An arginine on one helix of the bacterial UPF0102 protein A2110_02410 marked the site for this nanobody. A glutamate lay a turn further along, with hydrophobic side chains and a strand nearby. The structures and rankings were all computed, so every statement about binding is a prediction, with no measured affinity behind it.

Target sequence: MAKHNVTGAQGEEAAQQFLKRKRYRVLERNIRTRLAEIDLVCRSPRRDTLVFVEVRARTENNAGSPEESIGRAKRTRLVRAAEAYVALKNYTGMYRIDAVCIVFSPSGEILRINHYENITE

Starting nanobody: QVQLQESGGGLVQAGGSLRLSCAASGSQGEKQTDGWYRQAPGKLRELVAAIFILDDTYYADSVKGRFTISRDNAKNTVYLQMNSLKAEDTAVYYCNARHVQQGERWFYWGQGTQVTVSS

Modelled complex:
Amino acid sequence: MAKHNVTGAQGEEAAQQFLKRKRYRVLERNIRTRLAEIDLVCRSPRRDTLVFVEVRARTENNAGSPEESIGRAKRTRLVRAAEAYVALKNYTGMYRIDAVCIVFSPSGEILRINHYENITE
Amino acid sequence: QVQLQESGGGLVQAGGSLRLSCAASGSQGEKQTDGWYRQAPGKLRELVAAIFILDDTYYADSVKGRFTISRDNAKNTVYLQMNSLKAEDTAVYYCNARHVQQGERWFYWGQGTQVTVSS
């Protein structure tokens, strides 16, 4: 409980700070409804594009990168969640889905953080 | 580019049924979500029903149990079966679709079809 919750909360906070430093505007976080689970909803800095961000974080010690956890099935579910969100909000503009992948040391230091655009292409 | 054409609207007595169709042409790229919205005079457009990429559906509470959305991917057509119609269902009904083109998710509207339910 404590380790998993701390890493999840650390991942989402780190992603939010990282995106804010890239001048994204974070509109919503931790959407957990019957119709949609979405980590972050943002606007991009230059084109003001609606961006849904999936946050994946891992501790360094083993088994695969956070990028490997975003397979085809997960990408399809992310599209489904984004579609529900925009439908309910009557949003008719363009959007994209990004990932922010983070690796922490066992002590909680950020070892790397990467931002991938358009992961559901 | 995608063009959407609604049909099947008209005048119907309360308690009656209509089936709306939305045919897509010029489609390029992967289809994501199909939906039906409606707009009554003086009101904001509202989502009525949607069918998502995983074939699961959403219905507004006001139509749940009376309306059914479906699609025929071979014909690029989306349907809205409307049963037990009420006067408050009177509106212009719009279909929409979202398609991926060059990694971005584009939203397309039809021109709308009038549904009028007489009491």

Residues were numbered sequentially along each chain, without an antibody scheme. Each mutant was compared with the baseline, the best design up to that point.

## T33S and F52L

The nanobody's Thr33, in CDR1, hydrogen-bonded to the target's Glu83, while Phe52, in CDR2, lay against Arg80, Glu83 and Ala84. With both substituted, the mutant ranked far lower and had no reliable binding pose. Smaller side chains may have left the helix poorly covered, though either substitution could have been responsible.

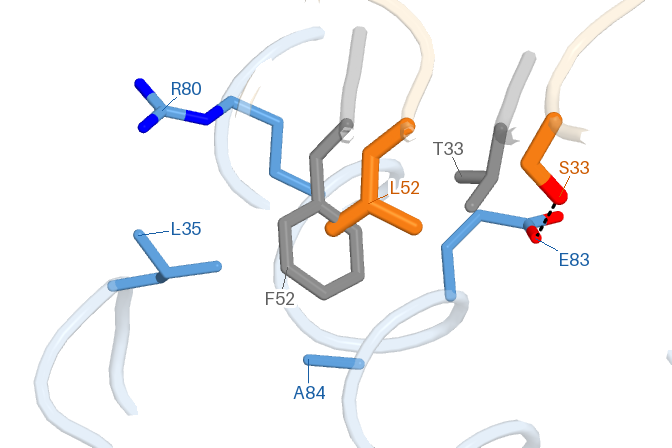
F52L and T33S near the target's Arg80, Glu83 and Ala84, with old side chains gray, new ones orange and target residues blue. In every panel, a dashed line is a polar contact in that particular model; some don't hold up in repeat predictions, and the text doesn't count them.

## F52Y and Y58T

Here Phe52 on the helix changed along with CDR2's Tyr58, which rested on the target's Leu35 and Leu88. The ranking fell steeply, and the placement became uncertain. Threonine may have been too short to reach the leucines, or the added hydroxyl at 52 may have fitted badly.

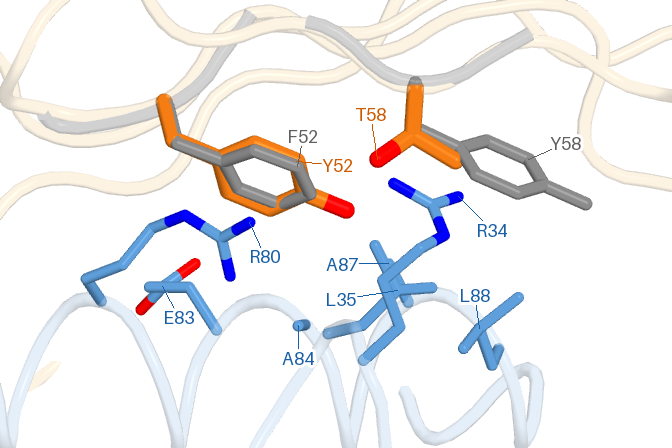
F52Y and Y58T overlaid on the earlier pose, near target Leu35, Arg80 and Leu88.

## Y58L and R105I

Tyr58 left its leucine partners, and CDR3 gave up Arg105, which touched the target's Tyr95 and hydrogen-bonded to Thr120. This mutant ranked much lower, with no dependable pose. Leucine stayed hydrophobic but lacked the ring's broad face, and isoleucine's side chain could not hydrogen-bond. Either might have mattered.

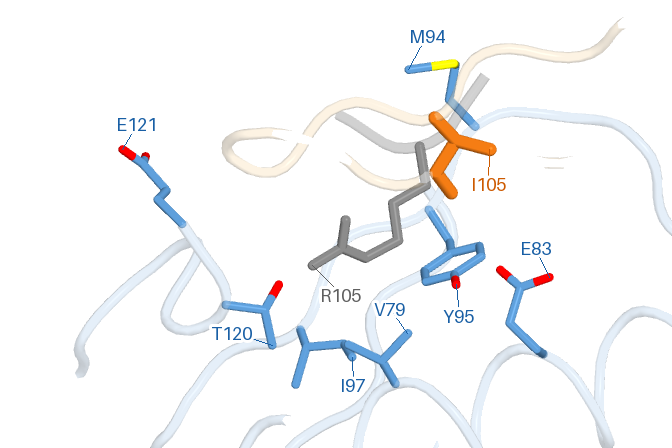
R105I beside target Tyr95 and Thr120.

## Y58K and R98Y

Substitution of Tyr58 was paired with that of CDR3's Arg98, which formed a salt bridge with the target's Glu83, touched Tyr95 and hydrogen-bonded to the Gly93 backbone. The pair ranked far below the baseline. No convincing complex emerged, plausibly because a charge had been removed beside a glutamate and another added beside leucines.

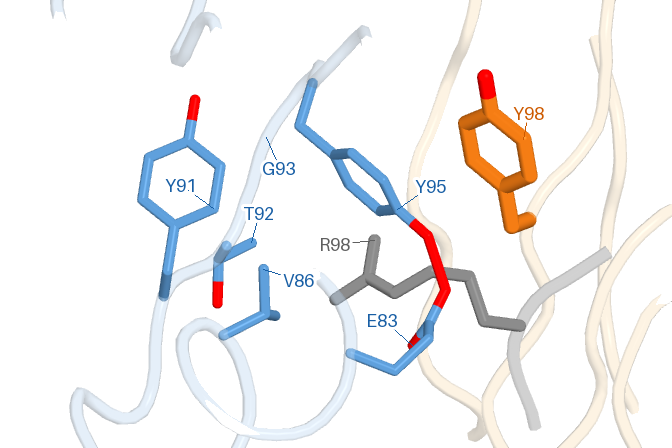
R98Y among target Glu83, Gly93 and Tyr95.

## Q32N and F52Y

Gln32 in CDR1 only grazed the target's Val79 and Glu83, whereas Phe52 sat firmly on the helix. A much lower rank followed, without a trustworthy pose. Suspicion fell on the hydroxyl at 52, since Gln32 had so little contact to lose, but an effect on CDR1's shape remained possible.

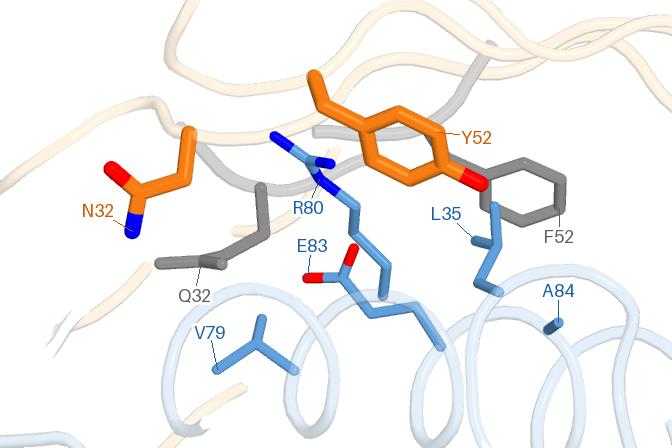
F52Y and Q32N near target Val79, Arg80 and Glu83.

## I53N and R98V

CDR2's Ile53 had leaned on the target's Arg80, and Arg98 had paired with Glu83. Replacing both ranked far lower and left the docking unresolved. Valine could not make the salt bridge, and asparagine probably suited the arginine's hydrocarbon stem less well.

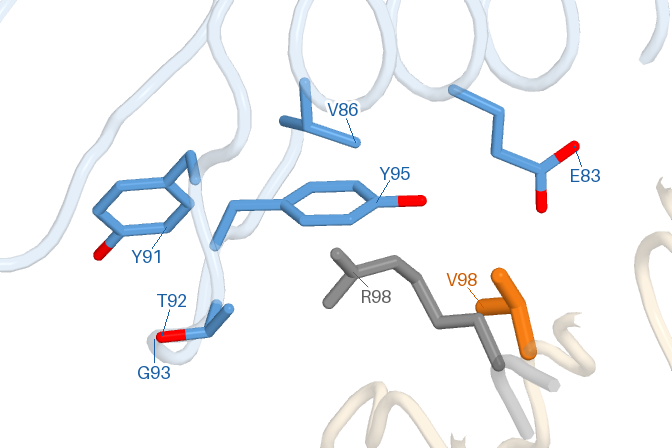
R98V facing target Glu83 and Tyr95.

## R98I and F107T

Both substitutions lay in CDR3, at Arg98, the partner of Glu83, and Phe107, which contacted the target's Thr92. The mutant dropped far down the ranking, its pose in doubt. The missing charge was a likely cause, though the lost ring could have contributed.

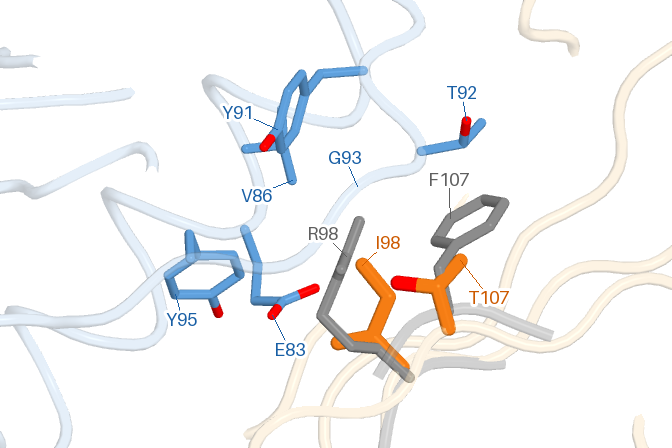
R98I and F107T overlaid on the earlier pose, near target Glu83 and Thr92.

## T33K and R98T

Thr33 and Arg98 both engaged the target's Glu83. Changed together, they gave a far lower rank and no credible pose. A lysine at 33 apparently could not make up for losing both the threonine's hydrogen bond and the arginine's reach.

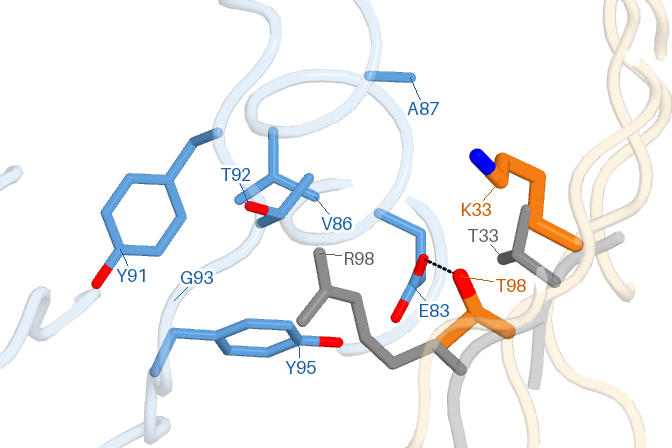
R98T and T33K around target Glu83.

## F52Y and R105V

This mutant altered Phe52 on the helix and Arg105 beside the target's Tyr95 and Thr120. It ranked much lower and could not be placed with confidence. Tyrosine at 52 had now fared badly with three different partners, suggesting an unwelcome hydroxyl, although it was never tested alone.

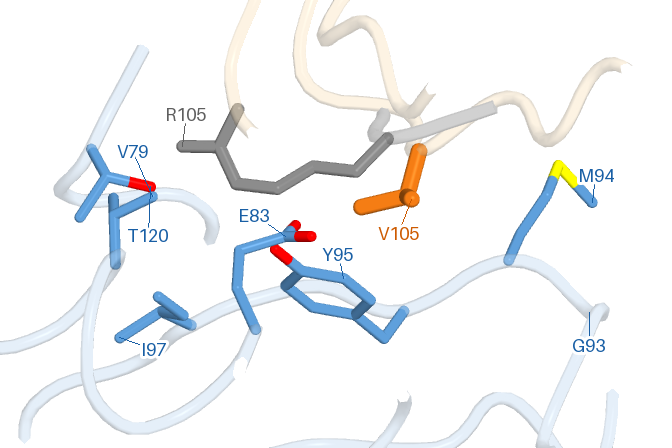
R105V overlaid on the earlier pose, near target Tyr95 and Thr120.

## I53N and D56Y

Ile53 and Asp56, both in CDR2, touched the target's Arg80, the aspartate through a salt bridge. Their replacement ranked far lower, with no settled pose. Arg80 may have needed both nonpolar cover for its stem and a negative charge at its tip.

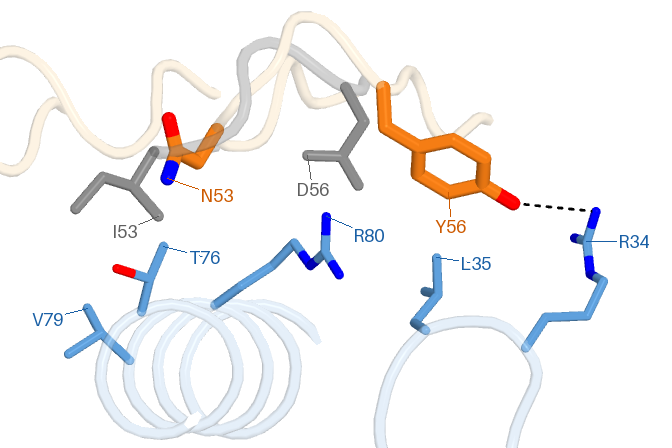
I53N and D56Y near target Thr76 and Arg80.

## Y58E

Only Tyr58, over the target's Leu35 and Leu88, was substituted. That sufficed for a far lower rank and an unreliable pose. A carboxylate was presumably a poor replacement for a ring on this hydrophobic patch.

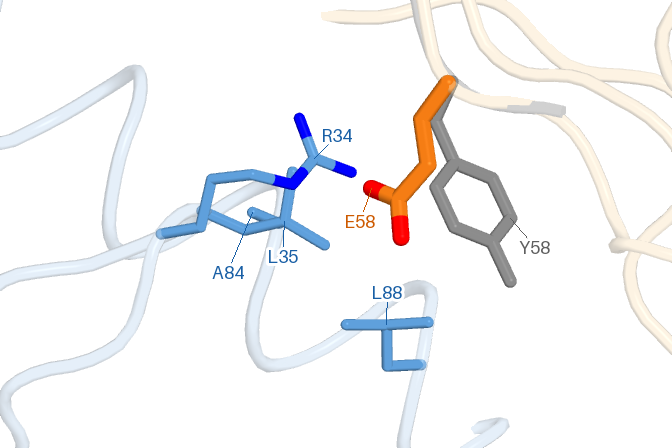
Y58E overlaid on the earlier pose, beside target Leu35 and Leu88.

## Y58R

The same tyrosine on the leucine patch became arginine. This also ranked far lower, and no firm pose was found. With both charges disfavored alone, and threonine, leucine and lysine disfavored in pairs, the simplest inference was that the patch preferred a broad aromatic ring.

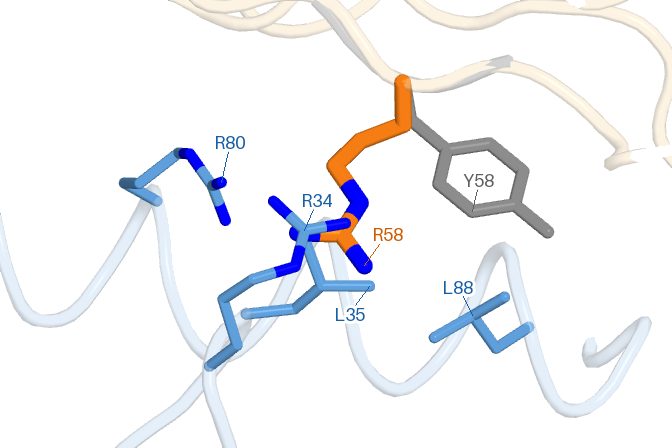
Y58R near target Arg34, Leu35 and Leu88.

## Q102R and W106R

Neither Gln102 nor Trp106, in CDR3, touched the target consistently. The mutant ranked higher and became the baseline. The arginines made no steady contacts either, so direct interactions did not explain the gain. A change in loop shape or charge was conceivable.

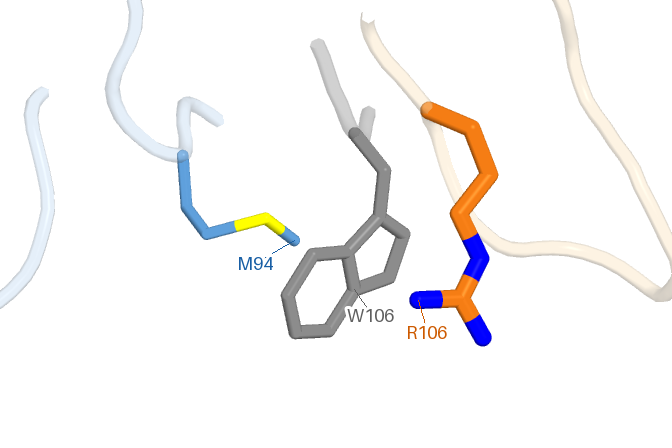
W106R near target Met94.

## H99Q and F107M

In CDR3, His99 had no lasting target contact, while Phe107 lay on Thr92. The ranking rose, and both substitutions were carried forward. Met107 still met Thr92, and Gln99 stayed clear. A ring thus appeared dispensable at 107, but the contacts did not reveal which substitution helped.

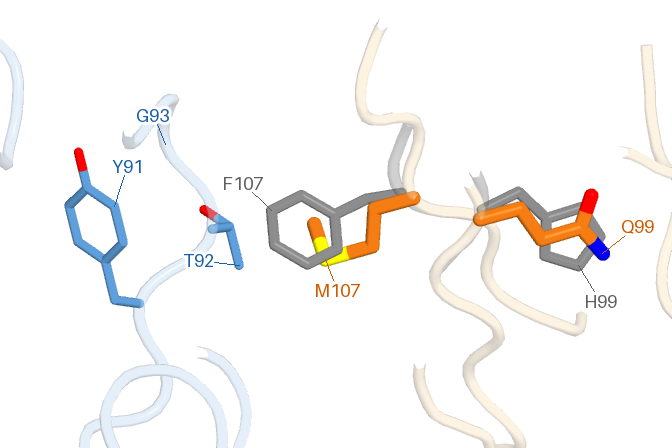
F107M and H99Q near target Tyr91, Thr92 and Gly93.

## L54D and Q101I

Leu54 in CDR2 covered the target's Thr76 and Arg80, and Gln101 in CDR3 had no regular partner. This mutant ranked far lower, so the baseline stood.

Asp54 formed a salt bridge with Arg80 but lost Thr76, and Ile101 found no steady contact. Elsewhere, the nanobody's Asp56 and Thr57 bonded to the target's Arg34, and Arg98 to the Tyr91 backbone, while Ile53 stopped packing against Thr76 and Arg98 against Glu83. The new polar contacts seemingly did not repay the lost packing, though Q101I could have shared the blame.

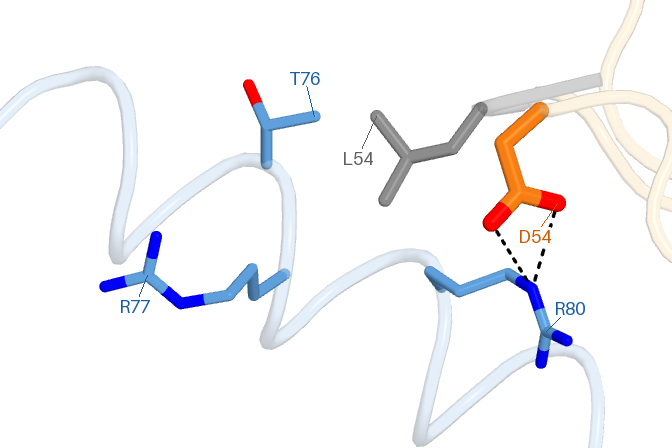
L54D beside target Thr76, Arg77 and Arg80.

## D34N

The nanobody's Asp34, in CDR1, had no persistent contact with the target. Its neutral counterpart ranked higher and was kept. Asn34 made no steady contact either, but Thr33 gained packing against Glu83 and Ile53 against Val79, and Arg98 gained a hydrogen bond to Tyr95 as Arg105 lost one. Removing the charge may have helped neighboring residues settle.

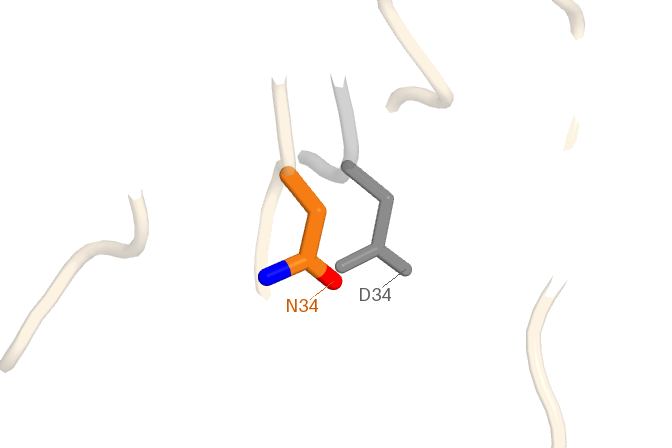
D34N, with no target residue close enough to be drawn.

## What the predictions favored

The best design carried D34N, H99Q, Q102R, W106R and F107M. It ranked far higher than the start, with a confidently predicted interface.

Its sequence: QVQLQESGGGLVQAGGSLRLSCAASGSQGEKQTNGWYRQAPGKLRELVAAIFILDDTYYADSVKGRFTISRDNAKNTVYLQMNSLKAEDTAVYYCNARQVQRGERRMYWGQGTQVTVSS

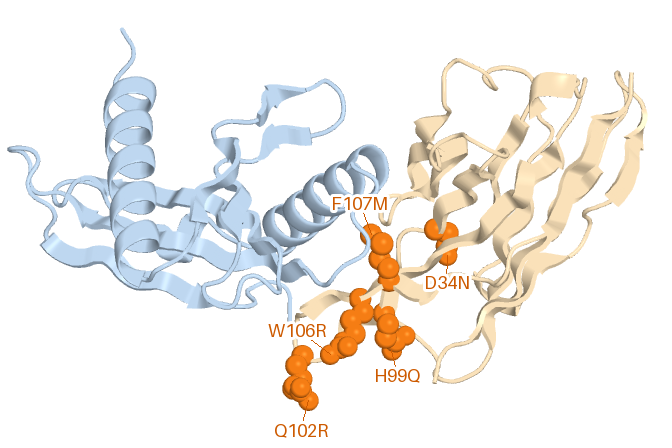
The whole final complex, with the target pale blue, the nanobody pale orange and side chains differing from the start as orange spheres.

In this model, nanobody Arg105 formed a salt bridge with Glu83 and a backbone hydrogen bond with Tyr95. Arg106 now touched Met94, and Met107 lay against Val86. The framework's Tyr37, Arg45 and Leu47 still held the target's Ala87, Leu88 and Asn90.

The predictions favored hydrophobic side chains at nanobody positions 52 to 54 against the helix around Arg80, with Asp56 supplying the opposite charge. They favored an aromatic ring at 58 over Leu35 and Leu88, and Thr33, Arg98 and Arg105 around Glu83 and Tyr95. Most of these preferences rested on paired substitutions, with only position 58 tested alone.

The changes to avoid were charge at 58 and, less certainly, tyrosine at 52, aspartate at 54 and loss of either of those arginines. The predicted gains came from keeping this core and adjusting the CDR1 and CDR3 positions at its edges.